A negatively charged aspartate stands out among the oily strand residues at this site on the target, a lipocalin-like domain-containing protein from a Verrucomicrobiota bacterium.

Target: MNLKKQIAVIVLALTATTSPVWSQDRQPLPSPTAHTLHGTWRVTRTGVDCITGQDILSFPAIMTFNQGGTYTGYGVPPGGDPGQGTEYGVWQREPGSHNYSNRAVFYSYTAEGDFDGRGEATEAIQLTTADSFTGTGTVQIFDADGNLIATICATSTGTRFE

Starting nanobody: DVQLVESGGGSVQAGGSLRLSCAASGRTPSIFLMAWFRQAPGKEREFVVAINARRRSTSYADSVKGRFTISVDNAKDTVYLQMNSLKPEDTAVYYCAAYMLNKEDKTVQSYWGLGTQVTVSS

The predicted pose of the binder on its target:
Amino acid sequence: MNLKKQIAVIVLALTATTSPVWSQDRQPLPSPTAHTLHGTWRVTRTGVDCITGQDILSFPAIMTFNQGGTYTGYGVPPGGDPGQGTEYGVWQREPGSHNYSNRAVFYSYTAEGDFDGRGEATEAIQLTTADSFTGTGTVQIFDADGNLIATICATSTGTRFE
Amino acid sequence: DVQLVESGGGSVQAGGSLRLSCAASGRTPSIFLMAWFRQAPGKEREFVVAINARRRSTSYADSVKGRFTISVDNAKDTVYLQMNSLKPEDTAVYYCAAYMLNKEDKTVQSYWGLGTQVTVSS
């Protein structure tokens, strides 16, 4: 068994983009901000087997969804890549729903500081209450030459940071 | 087709040591991560340690830091867990897990051993 081919892990979601019926081309009134994904969240991320869904590892992350649709976040699993950078991306709400999509990229570097690839993540997030969410998604990991080397499947749960 | 086999469990007095082994058999795909977990009676399975061979990085649960050490012998395709200064709280079934990459689409899939019992008496 050769352990030299292991790859750093970050875990994120599949997206759904369909519009619900109540969004019938009418511009909705502004929603209260406390009932959207906007804000900062304490998140537990769980890597899962992509076929069976069996939990592999859970670890903490922080995710911030800015008003205006930009995203930053960070969390590295146990045994993960310490050279993994901050996640940057975008998020959007499916109109008229509690469902959101999130797309992010992070870059990775070796301990020597050399570029070592990137992760591209997508996540489907559902607010379960005003202050909690669940998410599912994937992260595609690319090496420094741009080759896809892993797809990691994951779930998440979040609680609002204050 | 891939089998993970743990060995080295047993009974020991508190303060003692044990060394667990995890050997892979069969045609193994690329290993993404190797980890040890444990499960005590009536408790959920908990993380103990993982090793990421690409980065040569390790991560230990706080409860075992400084007492447990993971290592790899590539010549024998075996991962070891050296457990020193054992406490009764370390009593559990210990499981080896490997997270491997599917050849076609690179998706991560998990493989688990059947576990080895560790019992630490006071």

That aspartate is the target's D49, which meets the binder's CDR3 loop. Structures and binding outcomes here are all computed, not measured. Numbering runs sequentially along each chain, without an antibody scheme. Each trial modifies the current lead, initially the starting nanobody. Substituted residues are always the binder's, and the residues they touch are the target's.

## Trial 1: R55L and D105E

R55 in CDR2 forms salt bridges with D81 and D116, while D105 in CDR3 grazes T151. What do R55L and D105E do to predicted affinity?

Result: They lower it sharply, and no reliable pose emerges. Leucine cannot pair with acidic residues, but neither substitution can be blamed individually.

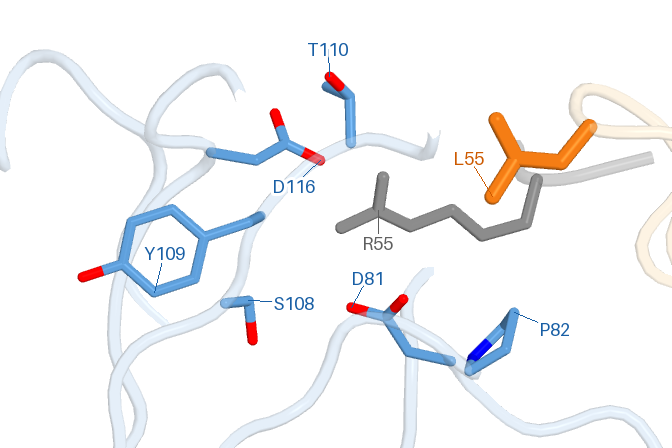
R55L (old side chain gray, new orange) is overlaid on the earlier pose near target D81 and D116 (blue). These views use one predicted model apiece and draw its polar contacts as dashes; only those that persist from model to model count as bonds in the text.

## Trial 2: S110T

S110 in CDR3 hydrogen-bonds to D49 through both backbone and side chain, and lies against I56. With S110T, would the modelled complex be more or less stable?

Result: Less stable, with an uncertain pose. Threonine keeps the hydroxyl, so its extra methyl may crowd this spot.

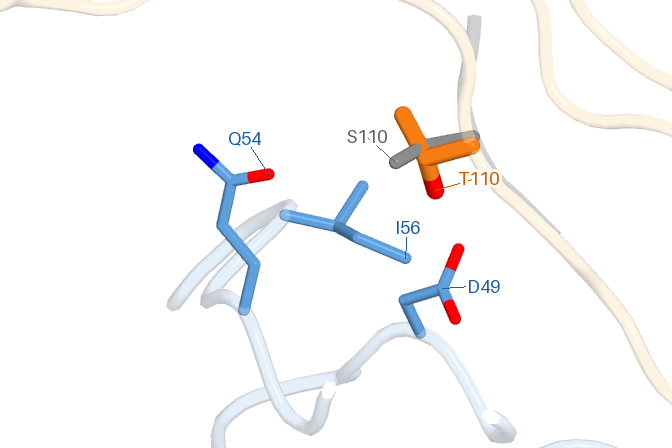
S110T is shown with target D49, Q54 and I56.

## Trial 3: I31Y and T107I

I31 in CDR1 has no lasting contact, and T107 in CDR3 rests on C50 and T151. Are I31Y and T107I together predicted to enhance affinity, reduce it or be neutral?

Result: Strongly affinity-reducing. The binder cannot be placed reliably, leaving it unclear which larger side chain is responsible.

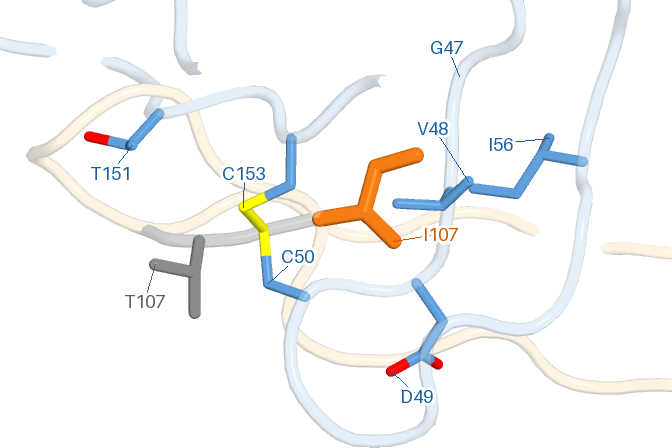
T107I is overlaid on the earlier pose near target C50 and T151.

## Trial 4: I31V

What does I31V, trimming that unengaged CDR1 residue, do to predicted affinity?

Result: Nothing meaningful, although the pose shifts. Valine finds no steady partner either, so the lost carbon probably contributes little.

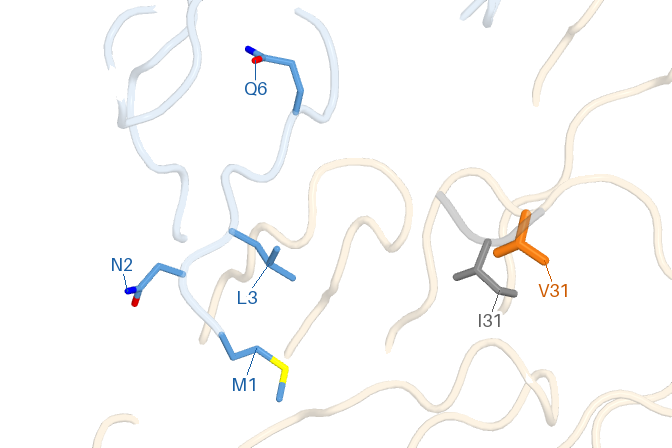
I31V is shown with target M1, N2, L3 and Q6.

## Trial 5: Y99F

Y99 in CDR3 leans on I56. Would Y99F make the modelled complex more or less stable?

Result: More stable, and this becomes the current lead. F99 still meets I56, and a ring without a hydroxyl plausibly suits that oily surface better. The pose also shifts: binder R45 and D105 gain hydrogen bonds to D55 and T151, while binder F32 leaves I152.

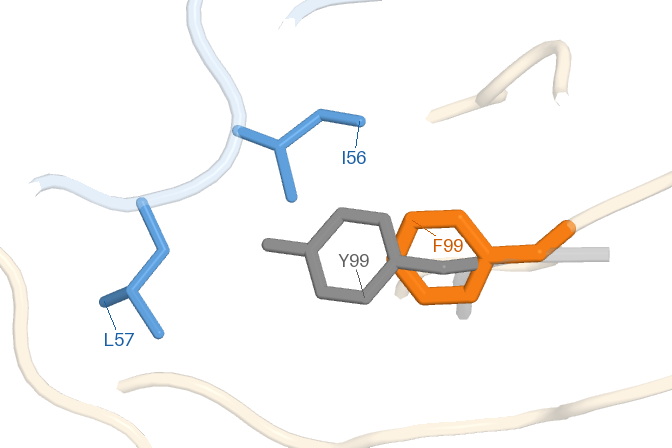
Y99F is shown with target I56 and L57.

## Trial 6: S110G

S110 still bonds to D49 and touches I56. Is S110G predicted to be affinity-enhancing, affinity-reducing or neutral?

Result: Affinity-reducing. Glycine keeps the backbone bond to D49 but gives up the side-chain bond and the I56 contact, and binder K106 loses L148. In this lead, apparently, nothing compensates.

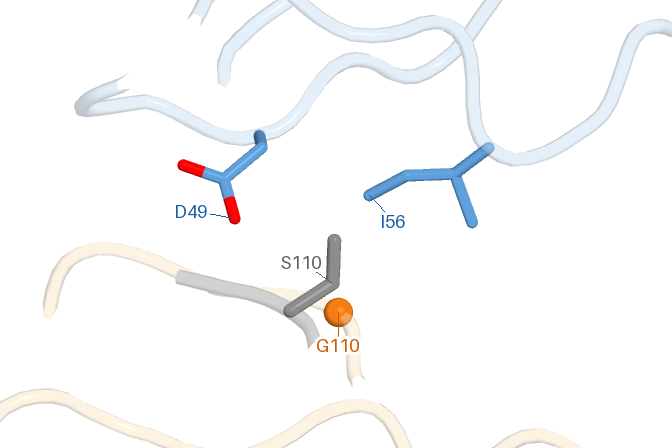
S110G is shown with target D49 and I56.

## Trial 7: K106Y

K106 in CDR3 lies along L148, I149 and A150, pairing backbones with T151. What does K106Y do to predicted affinity?

Result: It holds steady. Tyrosine preserves all these contacts, suggesting that the lysine's charge is dispensable. The pose shifts and CDR1 reaches target Q6 and I10, with no net benefit.

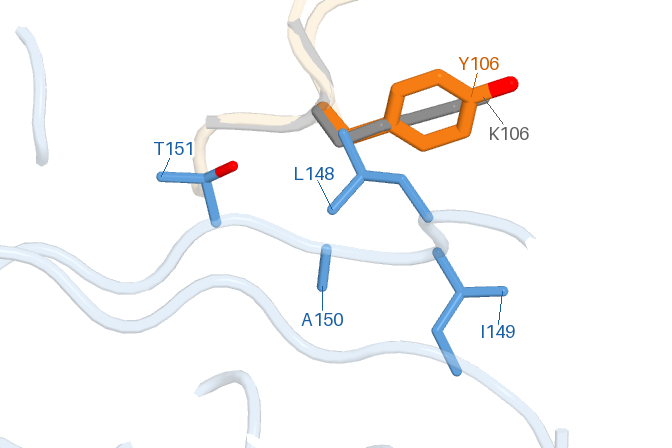
K106Y is shown with target L148 to T151.

## Trial 8: S57T and V108A

S57 in CDR2 only brushes K5, while V108 in CDR3 pairs its backbone with C50 and T151. With S57T and V108A, would the modelled complex be more or less stable?

Result: More stable, so both join Y99F in the current lead. T57 hydrogen-bonds to the G79 backbone, and A108 keeps the pairing while touching I152. In the shifted pose, binder F32 reaches A150 and I152, and the bonds gained by binder R45 and D105 disappear. A smaller residue at 108 may let the loop settle closer, but the credit cannot be divided.

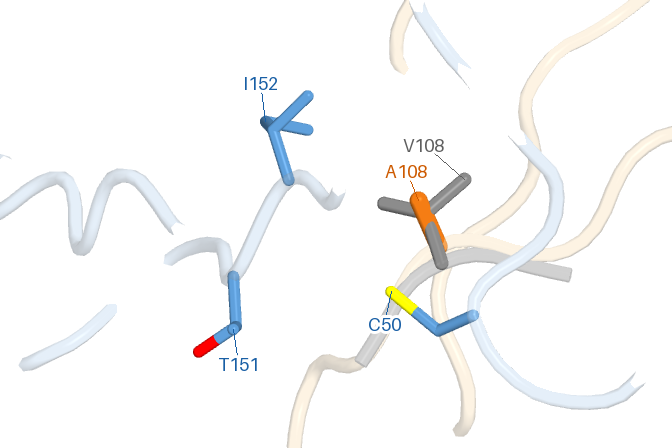
V108A is shown with target C50, T151 and I152.

## Trial 9: T107N and S110Y

T107 rests on C50 and T151, and S110 sits against D49 and I56. Are T107N and S110Y predicted to enhance affinity, reduce it or be neutral?

Result: Strongly affinity-reducing, with no dependable pose. Tyrosine may be too bulky where even threonine fares poorly, though T107N could contribute.

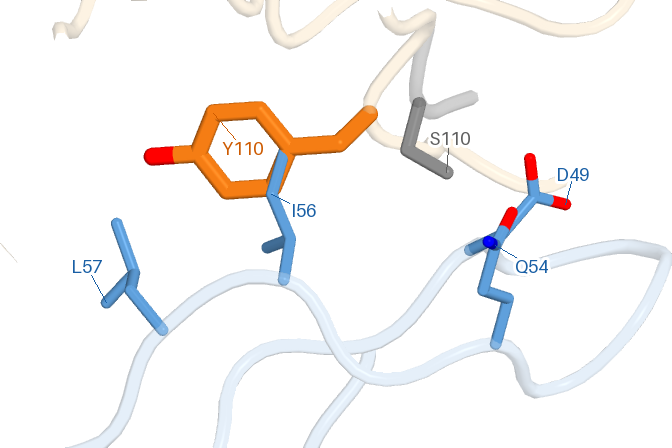
S110Y is overlaid on the earlier pose near target D49, Q54 and I56.

## Trial 10: R55K

R55 now forms salt bridges with D81 and D116 and bonds to the Y109 backbone. What does R55K do to predicted affinity?

Result: Nothing meaningful. Lysine loses the Y109 bond but keeps both salt bridges, so either positive side chain seems to suit this acidic patch.

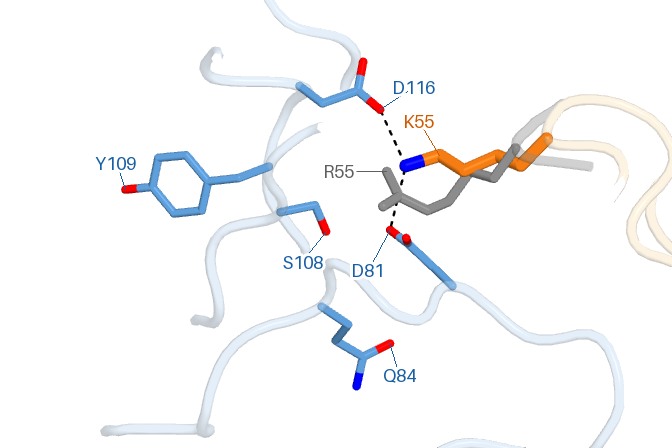
R55K is shown with target D81, Y109 and D116.

## Trial 11: F32W and R55T

F32 in CDR1 covers A150 and I152, and R55 engages D81, Y109 and D116. With F32W and R55T, would the modelled complex be more or less stable?

Result: About equally stable. W32 extends to I141 and I149, while T55 has no lasting partner. Added packing may offset the lost salt bridges, or those bridges may simply matter little.

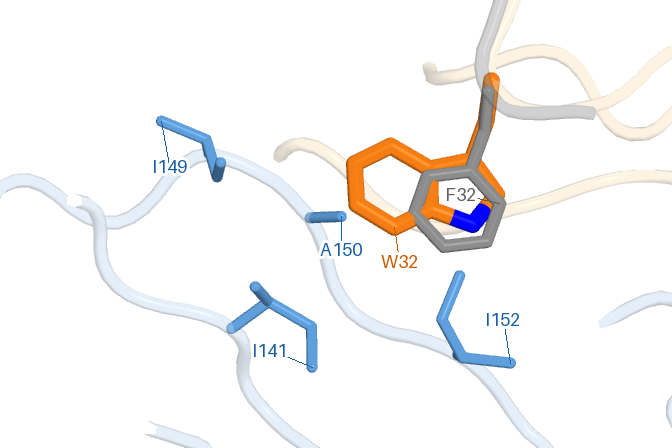
F32W is shown with target I141, I149, A150 and I152.

## Trial 12: S110G

S110 retains its D49 bonds and I56 contact in a lead that now carries T57 and A108. Is S110G predicted to be affinity-enhancing, affinity-reducing or neutral here?

Result: Affinity-enhancing, and it enters the current lead. Again only the backbone bond to D49 survives, but now binder F99 reaches L57, while binder T107 loosens from C50 and T151. Glycine may let the loop reseat in this background, though the contacts do not fully explain the reversal from trial 6.

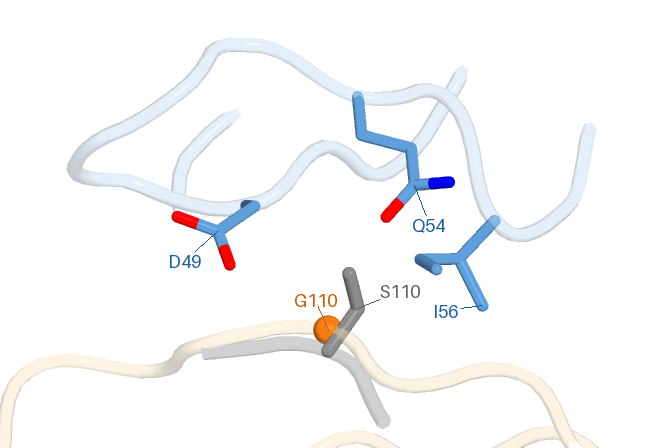
S110G is shown with target D49, Q54 and I56.

## Trial 13: R55K

R55 currently pairs with D116 and bonds to the Y109 backbone. What does R55K do to predicted affinity?

Result: It holds steady. Lysine bridges both D81 and D116 but loses Y109, probably an even exchange.

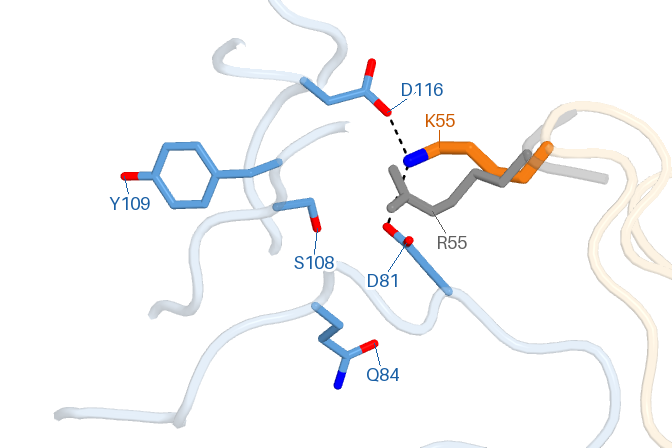
R55K is shown with target D81, Y109 and D116.

## Trial 14: K106Y and T107I

K106 touches I149 and A150 and pairs with T151, while T107 now just skims C50 and T151. With K106Y and T107I, would the modelled complex be more or less stable?

Result: About equally stable. Y106 keeps the lysine's contacts and I107 settles against C50. This casts suspicion on I31Y in trial 3, although the background differs.

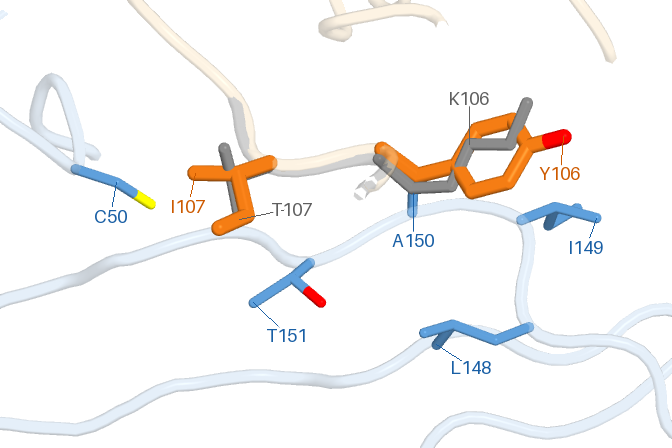
K106Y and T107I are shown with target C50 and L148 to T151.

## Trial 15: K106Y

With K106 against I149, A150 and T151, is K106Y alone predicted to enhance affinity, reduce it or be neutral?

Result: Affinity-neutral. The contacts are unchanged, probably because a ring covers this strand as well as lysine's carbon chain does.

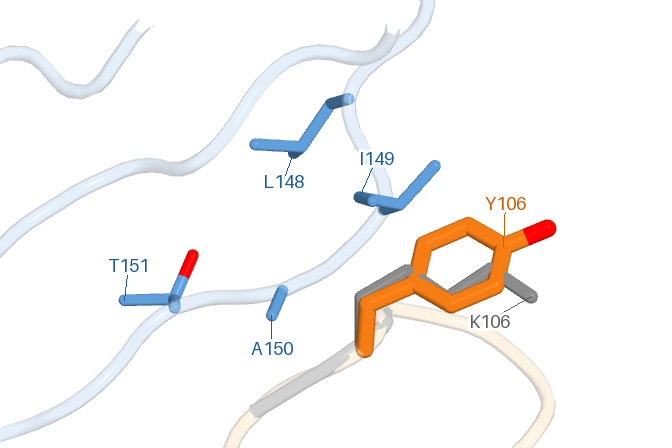
K106Y is shown with target L148 to T151.

## Trial 16: K106Y and Q109H

K106 runs along I149 to T151, and Q109 in CDR3 touches D49 and I51. What do K106Y and Q109H do to predicted affinity?

Result: Nothing meaningful. Both keep their contacts, and H109 adds a hydrogen bond to D49, which may do little more than replace one to water.

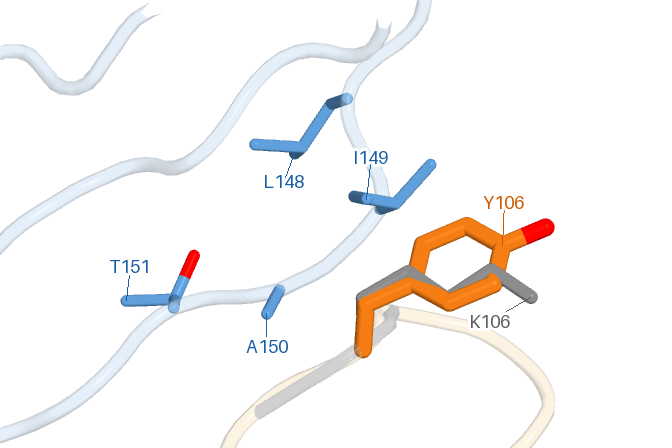
K106Y is shown with target L148 to T151.

## Trial 17: N102D and Q109H

N102 in CDR3 has no steady partner, while Q109 meets D49 and I51. With N102D and Q109H, would the modelled complex be more or less stable?

Result: About equally stable. D102 stays unengaged, so its charge probably matters little. H109 touches the same residues, this time without the hydrogen bond.

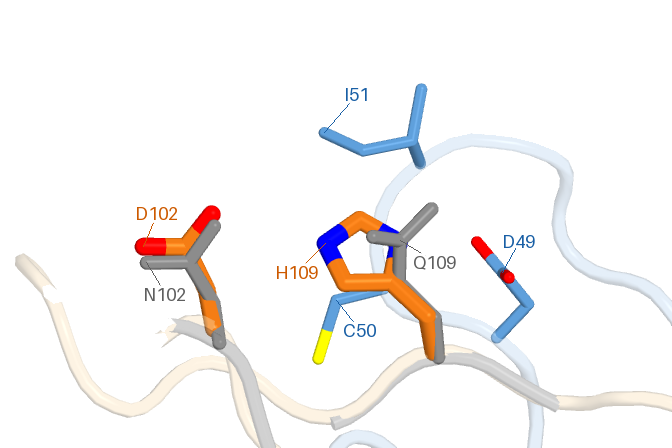
Q109H and N102D are shown with target D49, C50 and I51.

## Trial 18: F32Y

F32 now spans I141, A150 and I152. Is F32Y predicted to be affinity-enhancing, affinity-reducing or neutral?

Result: Affinity-neutral. Tyrosine loses I141 but keeps A150 and I152, suggesting that the ring does the work.

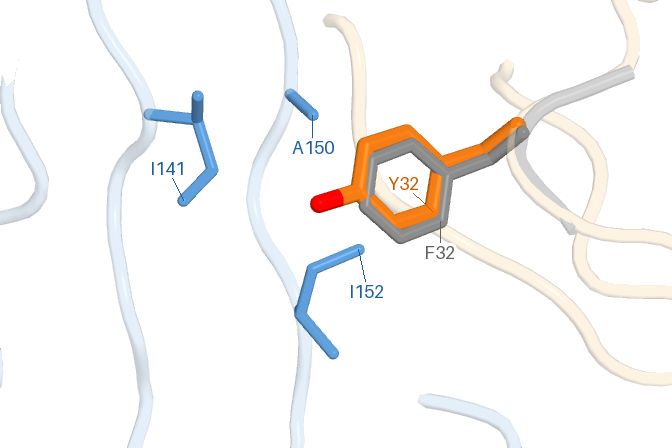
F32Y is shown with target I141, A150 and I152.

## Which design comes out best?

The lead from trial 12 carries S57T, Y99F, V108A and S110G. It is predicted to bind far better than the start, with a confidently modelled interface.

Final nanobody: DVQLVESGGGSVQAGGSLRLSCAASGRTPSIFLMAWFRQAPGKEREFVVAINARRRTTSYADSVKGRFTISVDNAKDTVYLQMNSLKPEDTAVYYCAAFMLNKEDKTAQGYWGLGTQVTVSS

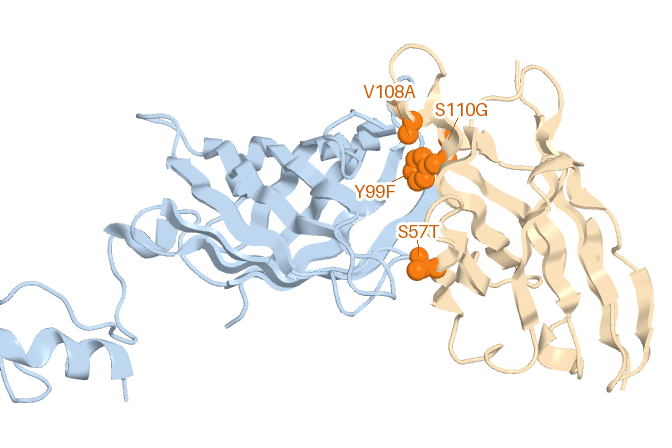
The final complex shows the target in pale blue, the binder in pale orange and the substituted side chains as orange spheres.

## What does this target want from a binder?

The predictions favor a CDR3 whose backbone does the hydrogen bonding, with binder positions 106, 108 and 110 holding target T151, C50 and D49. Position 106 accepts lysine or tyrosine. Alanine at 108 is favored together with threonine at 57, which bonds to target G79. Position 110 should stay small, with glycine preferred to serine only once that pair is present.

Around this backbone, the predictions favor hydrophobic packing: phenylalanine at binder 99 against target I56 and L57, and an aromatic ring at binder 32 over target A150 and I152. Positive side chains at binder 54 and 55 complement target D116, though 55 accepts lysine, or even threonine alongside F32W.

The predictions argue against threonine at 110 and against the pairs R55L with D105E, I31Y with T107I, and T107N with S110Y, each in the background tried. Extra contacts alone do not ensure a predicted gain, and a substitution's effect can reverse when its neighbors change.